Side-chain chemistry of a nanobody interface with UPF0147 protein JW754_03795

The largely helical site on UPF0147 protein JW754_03795 posed a mixed chemical problem: exposed aliphatic and aromatic side chains lay among acidic ones, so a binder had to cover nonpolar surface while leaving carboxylates paired or hydrated. Mutations in a nanobody were tried against this site, each trial starting from the best design so far, the baseline. All structures and binding effects were computed, and none was measured experimentally. Residues are numbered sequentially along each chain, without an antibody numbering scheme.

Target sequence: MTDKVKEAIELLEGILNDRGVPRNIKSSIEESMSTLNDPEESENVKLSTVISILDDASNDPNISLYARTKMWDVVSKLEELNR

Starting nanobody sequence: QVKLQQSGGGLVQPGGSLRLSCAASESNENVLGMGWYRQAPGNQRELVATIADSGEILYADSVKGRFTISRDNAKNTVYLQMNNLEPGDTAVYYCNLIRRTEGGRIRKYWGQGTQVTVSS

Predicted complex (target, then binder):
Amino acid sequence: MTDKVKEAIELLEGILNDRGVPRNIKSSIEESMSTLNDPEESENVKLSTVISILDDASNDPNISLYARTKMWDVVSKLEELNR
Amino acid sequence: QVKLQQSGGGLVQPGGSLRLSCAASESNENVLGMGWYRQAPGNQRELVATIADSGEILYADSVKGRFTISRDNAKNTVYLQMNNLEPGDTAVYYCNLIRRTEGGRIRKYWGQGTQVTVSS
Repeated sequence: MTDKVKEAIELLEGILNDRGVPRNIKSSIEESMSTLNDPEESENVKLSTVISILDDASNDPNISLYARTKMWDVVSKLEELNR
Repeated sequence: QVKLQQSGGGLVQPGGSLRLSCAASESNENVLGMGWYRQAPGNQRELVATIADSGEILYADSVKGRFTISRDNAKNTVYLQMNNLEPGDTAVYYCNLIRRTEGGRIRKYWGQGTQVTVSS
């Protein structure tokens, strides 16, 4: 497991542990964990897939600004890693 | 390139007030939100307040009723009015801008930081 993938997992675990993030978002993130742990996927595909899932979550009109800001913070960090 | 220039801050007694300002260097497209974070020695940087492009506002529980975030769109500037300051508010305050770039990426930009010290 690369350092970038490890950092991505830590960021996602932070979201999973945040009581202000709704369960449907957490479910999407749990599915992302299988992508991050897939030995057949490249690092760039892993990070891009997770970014896409979180970006979609940030556009959900029903989530709170708290959850949306959390998603924006994490997506921006993942974009830095995937450069 | 977005640059955020902060002003305000300083030393104040408990119960006092300060106003922080943060101006973006130029008009920015696709701004998702602007806000304020703070970091005290030995702590992680924490959210204080944010205002989304829609105008929706979020405050940390610790500052609700005491701090007010506002935005002047004509000046690309966000403000933080801090009233009834407590020693626990002592920190370096950072403004923040989040935007979607032309390439679709979400990017965060930070100001240089402003020290706020509340001392009896």

In the starting model, the binder's CDR2 residues Thr50, Ala52, Glu56 and Leu58 gathered around target Leu65, while binder Leu32 of CDR1 and Ile98 and Ile106 of CDR3 lay against target Trp72. Three basic CDR3 residues formed salt bridges, and framework Tyr37 hydrogen-bonded to target Asp73.

Trial 1 changed binder Arg105 to Ser in CDR3, where the arginine had rested against target Glu79 and formed a salt bridge with it. Predicted affinity was essentially unchanged, and the baseline stood. Serine still touched Glu79 and made a hydrogen bond to it, suggesting that a neutral polar contact could replace the charge pair.

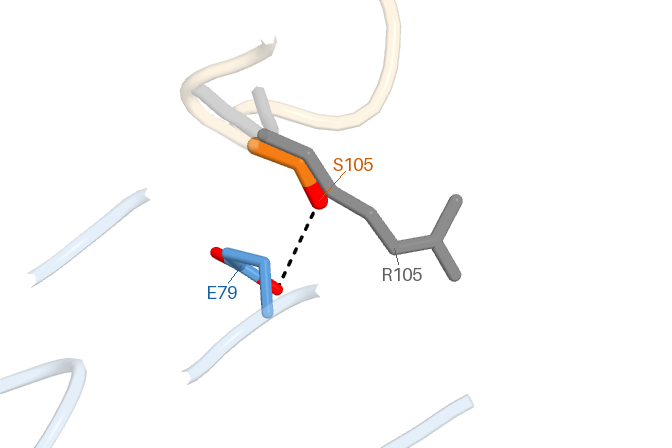
Binder Arg105 to Ser beside target Glu79, with the old side chain in gray, the new one in orange and target residues in blue. Here and below, any dashes link polar atoms that lie close in one sampled model; only those that persist from model to model count as bonds in the text.

In trial 2, the mutation was Lys108 to Arg, at a CDR3 residue that touched target Ser76 and was salt-bridged to target Asp73. The variant performed about like the baseline in silico and was not kept. Arginine preserved the bridge but lost the packing, with small gains and losses elsewhere; the larger cation apparently offered no net advantage.

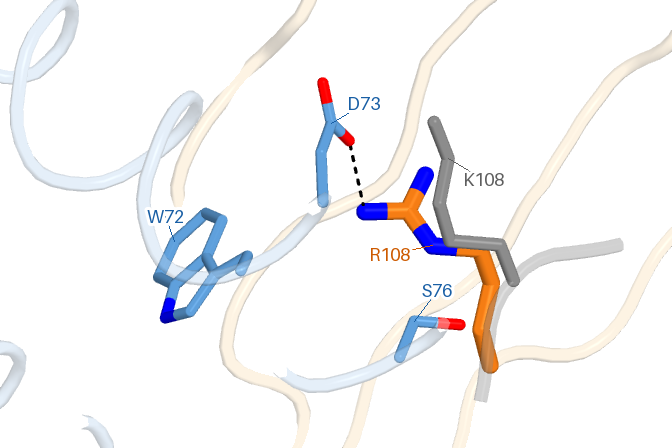
Binder Lys108 to Arg, with target Trp72, Asp73 and Ser76.

Binder Leu58 lay against target Leu65 and Tyr66, and trial 3 mutated Leu58 to Asn. The predicted effect was strongly negative. No reliable bound arrangement emerged, so new contacts could not be assigned. A polar amide would plausibly give up water on this hydrophobic patch without finding compensating hydrogen bonds.

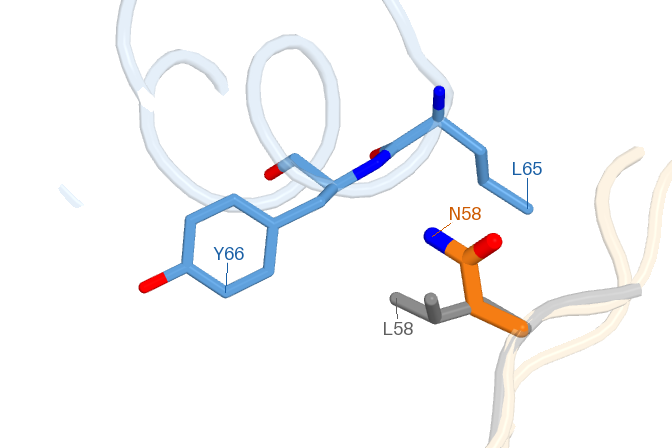
Binder Leu58 to Asn near target Leu65 and Tyr66, with the variant superimposed on the earlier pose.

Trial 4 combined Ile57 to Leu in CDR2 with Arg105 to Lys in CDR3. The isoleucine had only grazed target Leu65, and the arginine had paired with target Glu79. This design was predicted to bind better and became the baseline. Leu57 remained marginal, while Lys105 leaned on Glu79 without a salt bridge. These contacts did not explain the gain, and neither mutation could be credited alone.

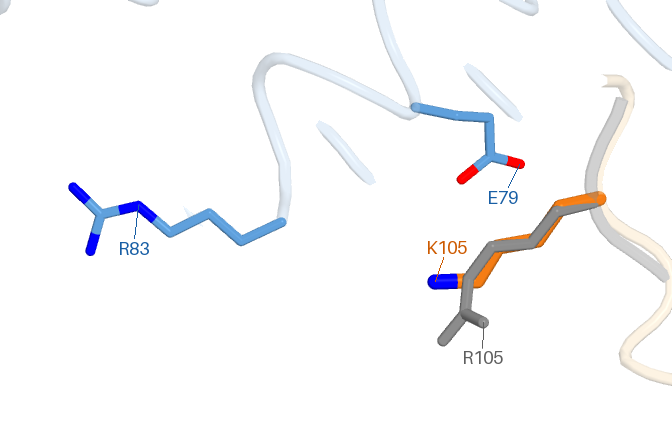
Binder Arg105 to Lys, with target Glu79 and Arg83.

Trial 5 changed binder Leu57 to Arg, replacing a side chain at the edge of target Leu65. The predicted effect was neutral, and leucine stayed. Arginine was equally peripheral, although binder Lys105 gained a salt bridge to target Glu79. Position 57 was probably exposed enough to tolerate a charge.

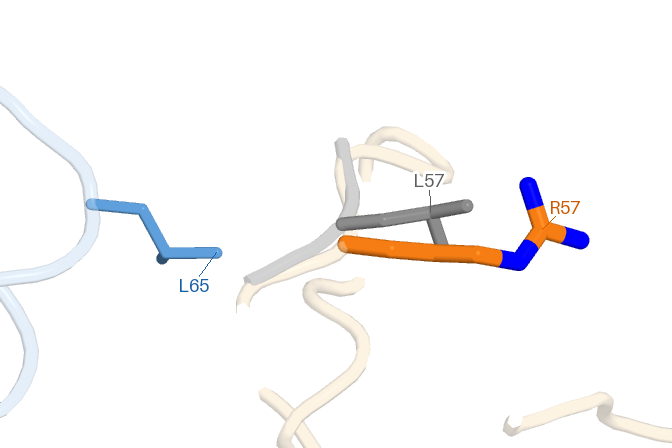
Binder Leu57 to Arg beside target Leu65.

In CDR3, Ile106 nestled against target Trp72 and Val75; trial 6 mutated Ile106 to Val. Predicted affinity decreased. Valine reached the same two residues, and binder Lys105 again bridged to target Glu79, but a side chain one carbon smaller probably filled the nonpolar space less completely.

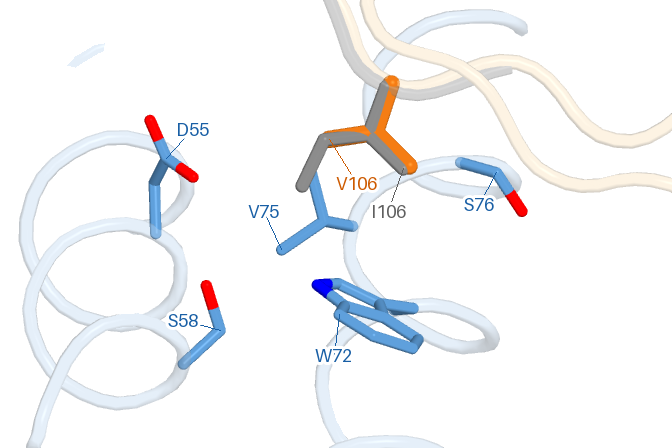
Binder Ile106 to Val among target Asp55, Trp72, Val75 and Ser76.

Trial 7 changed binder Arg100 to Asp, at the CDR3 position salt-bridged to target Asp55. The mutation was predicted to weaken binding greatly, and the nanobody could no longer be placed with confidence. Exchanging an attractive charge pair for two neighboring carboxylates was the likely cause.

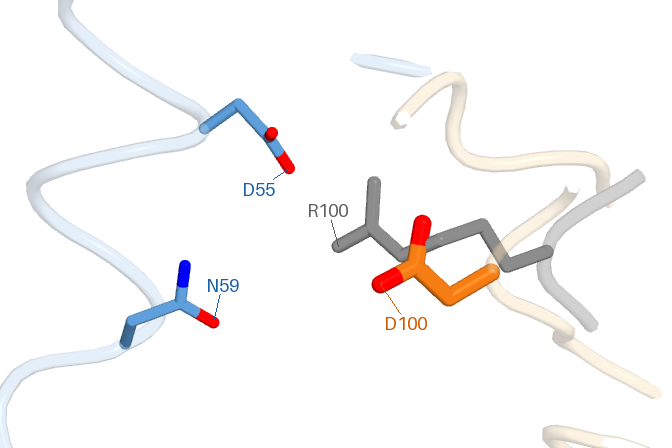
Binder Arg100 to Asp, with target Asp55 and Asn59.

Trial 8 mutated binder Lys108 to Ser. The lysine had paired with target Asp73 and rested on target Ser76. The variant outperformed the baseline in silico and replaced it. Serine made no salt bridge and only brushed Ser76, so no new contact accounted for the gain. Since lysine and arginine had behaved alike, desolvating and ordering a long cation here may have cost more than the bridge returned.

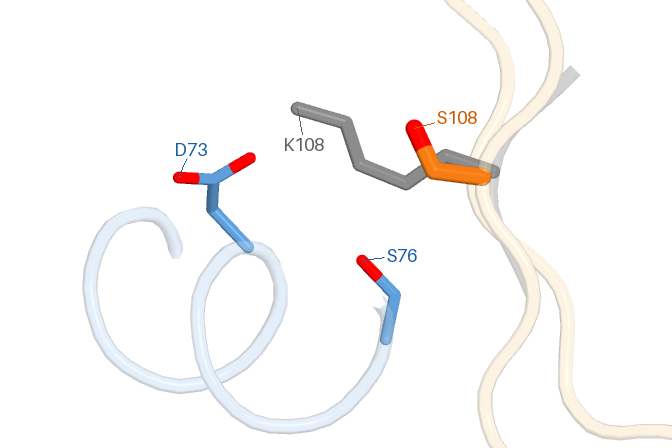
Binder Lys108 to Ser near target Asp73 and Ser76.

In trial 9, binder Leu58 to Ile altered the side chain facing target Leu65 and Tyr66. The design was predicted to bind worse. Both contacts persisted, and the two isomers are similarly hydrophobic, which pointed to shape: branching next to the backbone may have fitted this patch poorly.

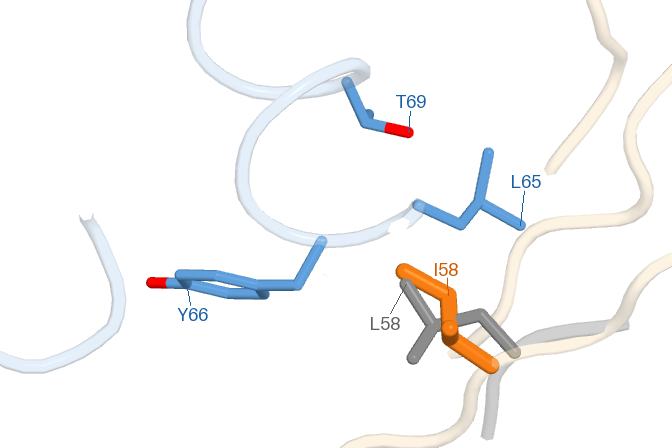
Binder Leu58 to Ile, with target Leu65, Tyr66 and Thr69.

Trial 10 changed binder Leu58 to Ala, again at the contact with target Leu65 and Tyr66. Predicted affinity increased, and the mutation was carried forward. Alanine kept both contacts, while binder framework residue Leu47 now settled against target Tyr66 and Thr69 and formed a backbone hydrogen bond with Tyr66. A methyl group probably allowed the framework to approach more closely, without the polarity of asparagine or the branching of isoleucine.

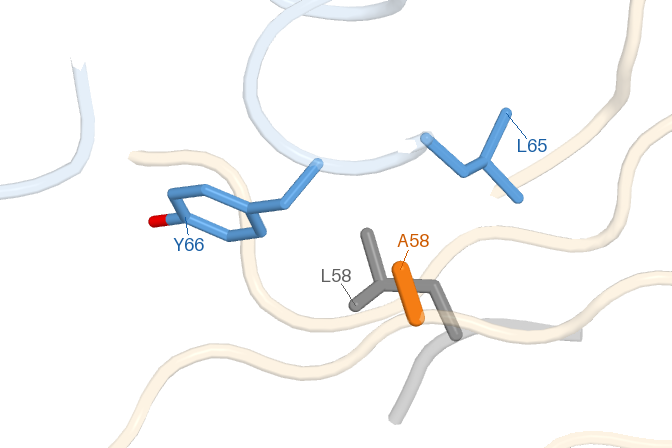
Binder Leu58 to Ala beside target Leu65 and Tyr66.

Trial 11 paired binder Leu57 to Thr with Arg107 to Gln. The leucine had scarcely reached target Leu65, and the CDR3 arginine had sat near the like charge of target Arg83. Predicted binding hardly changed, and neither mutation was retained. Threonine skimmed Leu65 and glutamine skimmed target Ser76; removing the apparent repulsion brought no evident benefit in this combination.

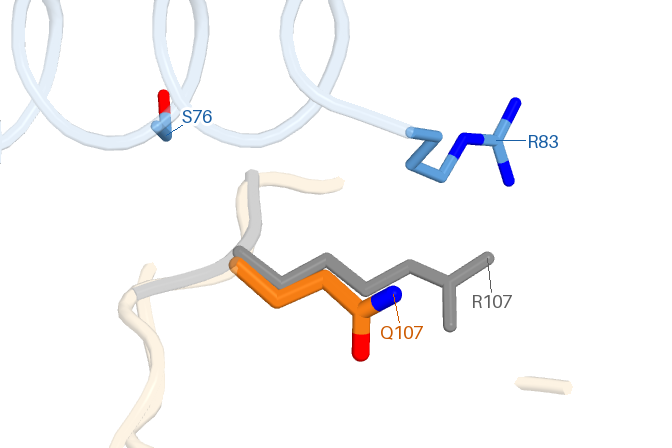
Binder Arg107 to Gln, with target Ser76 and Arg83.

Binder Ile98 lay against target Trp72, and trial 12 mutated Ile98 to Met. The variant roughly matched the baseline in silico and was set aside. Methionine touched both Trp72 and target Asp73, but target Tyr66 lost its hydrogen bond with binder Leu47 and a contact with framework Ala60. The gain and losses may have offset each other.

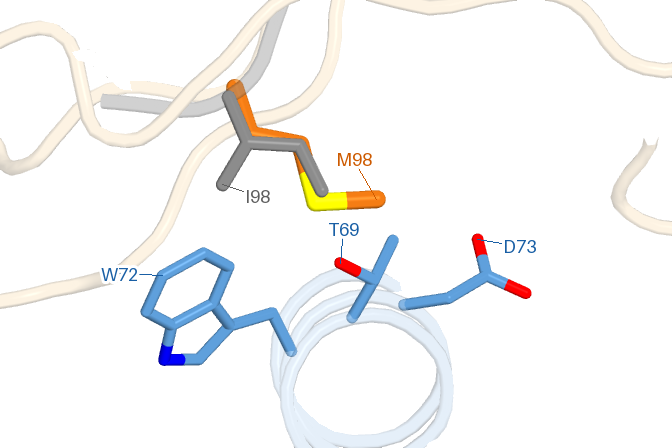
Binder Ile98 to Met among target Thr69, Trp72 and Asp73.

Trial 13 introduced Ala52 to Asn in CDR2, where alanine contacted target Leu65. Predicted affinity held about level, so alanine remained. Asparagine kept the contact, suggesting that this position had room for a somewhat larger group whose amide could stay hydrated.

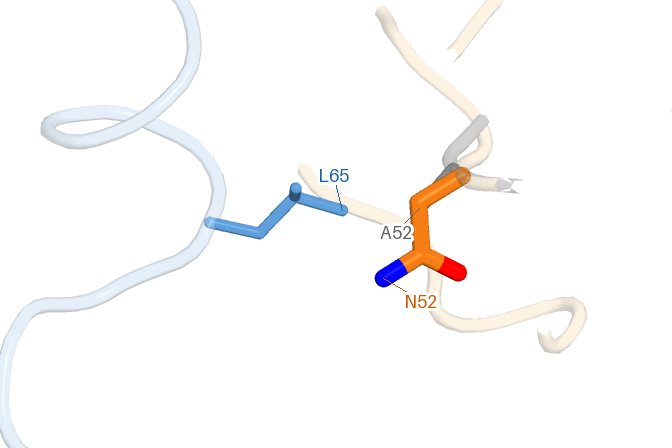
Binder Ala52 to Asn beside target Leu65.

Trial 14 combined binder Arg100 to Thr with Arg107 to His; the first arginine had bridged to target Asp55, and the second had lain near target Arg83. The predicted effect was negative. Threonine found no consistent partner, histidine only grazed target Ser76, and target Tyr66 lost the hydrogen bond from binder Leu47 and the contact with binder Ala60. The missing salt bridge was a plausible cause, although the mutations were not separated.

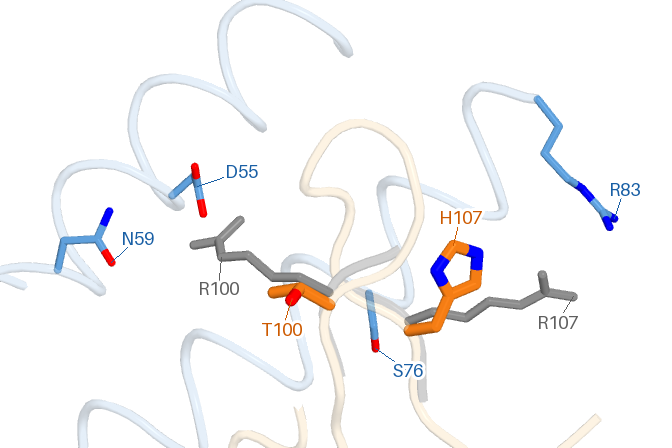
Binder Arg100 to Thr and Arg107 to His, with target Asp55, Asn59, Ser76 and Arg83.

In trial 15, binder Glu56 to Asn accompanied Arg100 to Lys. The glutamate had rested on target Leu65, and the arginine had paired with target Asp55. This design underperformed the baseline in silico by a wide margin. Both new side chains scarcely reached those partners, and the same two framework interactions with target Tyr66 disappeared. Lysine may have lacked the reach and hydrogen-bonding geometry of arginine, but the mutation at position 56 could also have contributed.

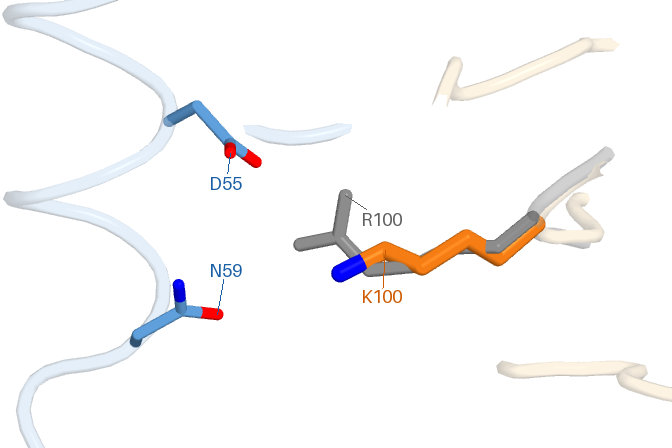
Binder Arg100 to Lys near target Asp55 and Asn59.

Trial 16 changed binder Arg107 to Leu, replacing the cation near target Arg83. The design was predicted to bind about as well as the baseline, which was kept. Leucine made only a glancing contact with target Ser76, consistent with a position that contributed little whether charged or nonpolar.

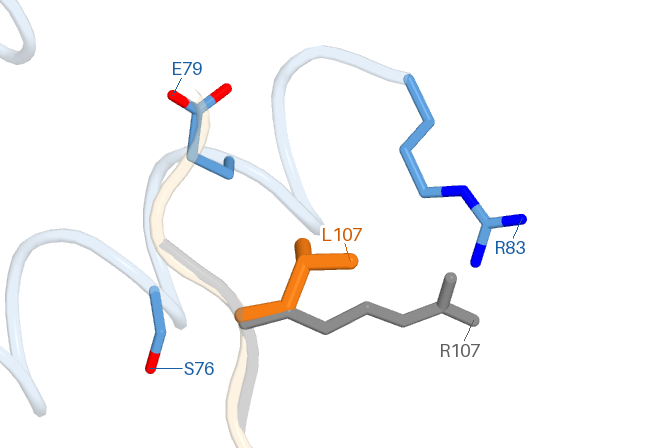
Binder Arg107 to Leu, with target Ser76, Glu79 and Arg83.

Trial 17 mutated binder Glu56 to Arg, at a residue lying against target Leu65. Predicted affinity decreased. The nanobody adopted a different pose, in which the arginine touched target Asp55 and formed a salt bridge with target Glu79. The added cation may have drawn CDR2 toward the acidic residues at the expense of the original fit.

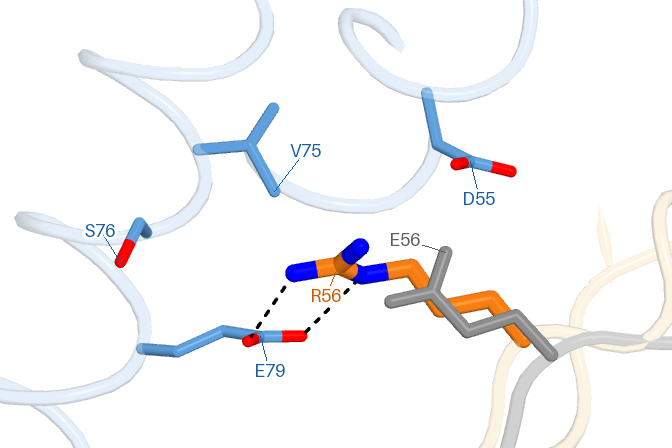
Binder Glu56 to Arg near target Asp55, Val75, Ser76 and Glu79, with the old binder superimposed on the new pose.

The best design overall came from trial 10 and carried Ile57 to Leu, Leu58 to Ala, Arg105 to Lys and Lys108 to Ser. It was predicted to bind far better than the starting nanobody, and its interface was modelled with confidence.

Final nanobody sequence: QVKLQQSGGGLVQPGGSLRLSCAASESNENVLGMGWYRQAPGNQRELVATIADSGELAYADSVKGRFTISRDNAKNTVYLQMNNLEPGDTAVYYCNLIRRTEGGKIRSYWGQGTQVTVSS

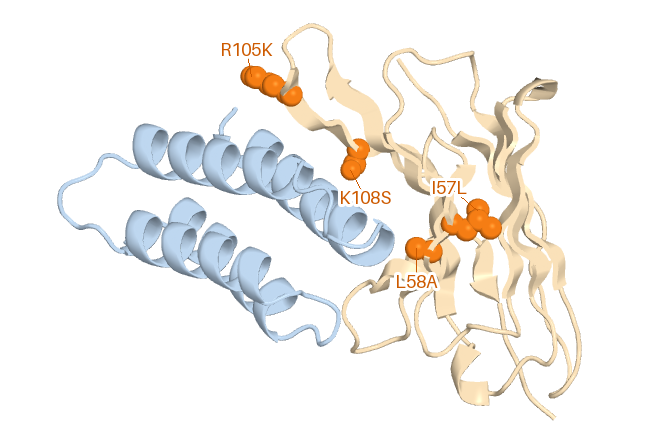
The final complex, with the target in pale blue, the binder in pale orange and side chains that differ from the start as orange spheres.

The predictions favored a binder that covered two hydrophobic patches and kept one particular salt bridge. At target Leu65 and Tyr66, they preferred a small nonpolar residue at binder position 58, supported by binder Leu47, Thr50, Ala52, Glu56 and Ala60. Around target Trp72 and Val75, the favored design used binder Leu32, Ile98 and Ile106, with methionine tolerated at 98 and isoleucine preferred over valine at 106. Opposite target Asp55, the predictions favored arginine at binder position 100, as every design lacking it fared worse.

Other charge pairs appeared dispensable: binder position 108 did better in silico as serine than as a long cation, position 105 accepted serine, and positions 57 and 107 tolerated varied chemistry. The binder changes that the predictions argued against were an amide or a beta-branched side chain at 58, less bulk at 106, and charge reversal at 56 or 100.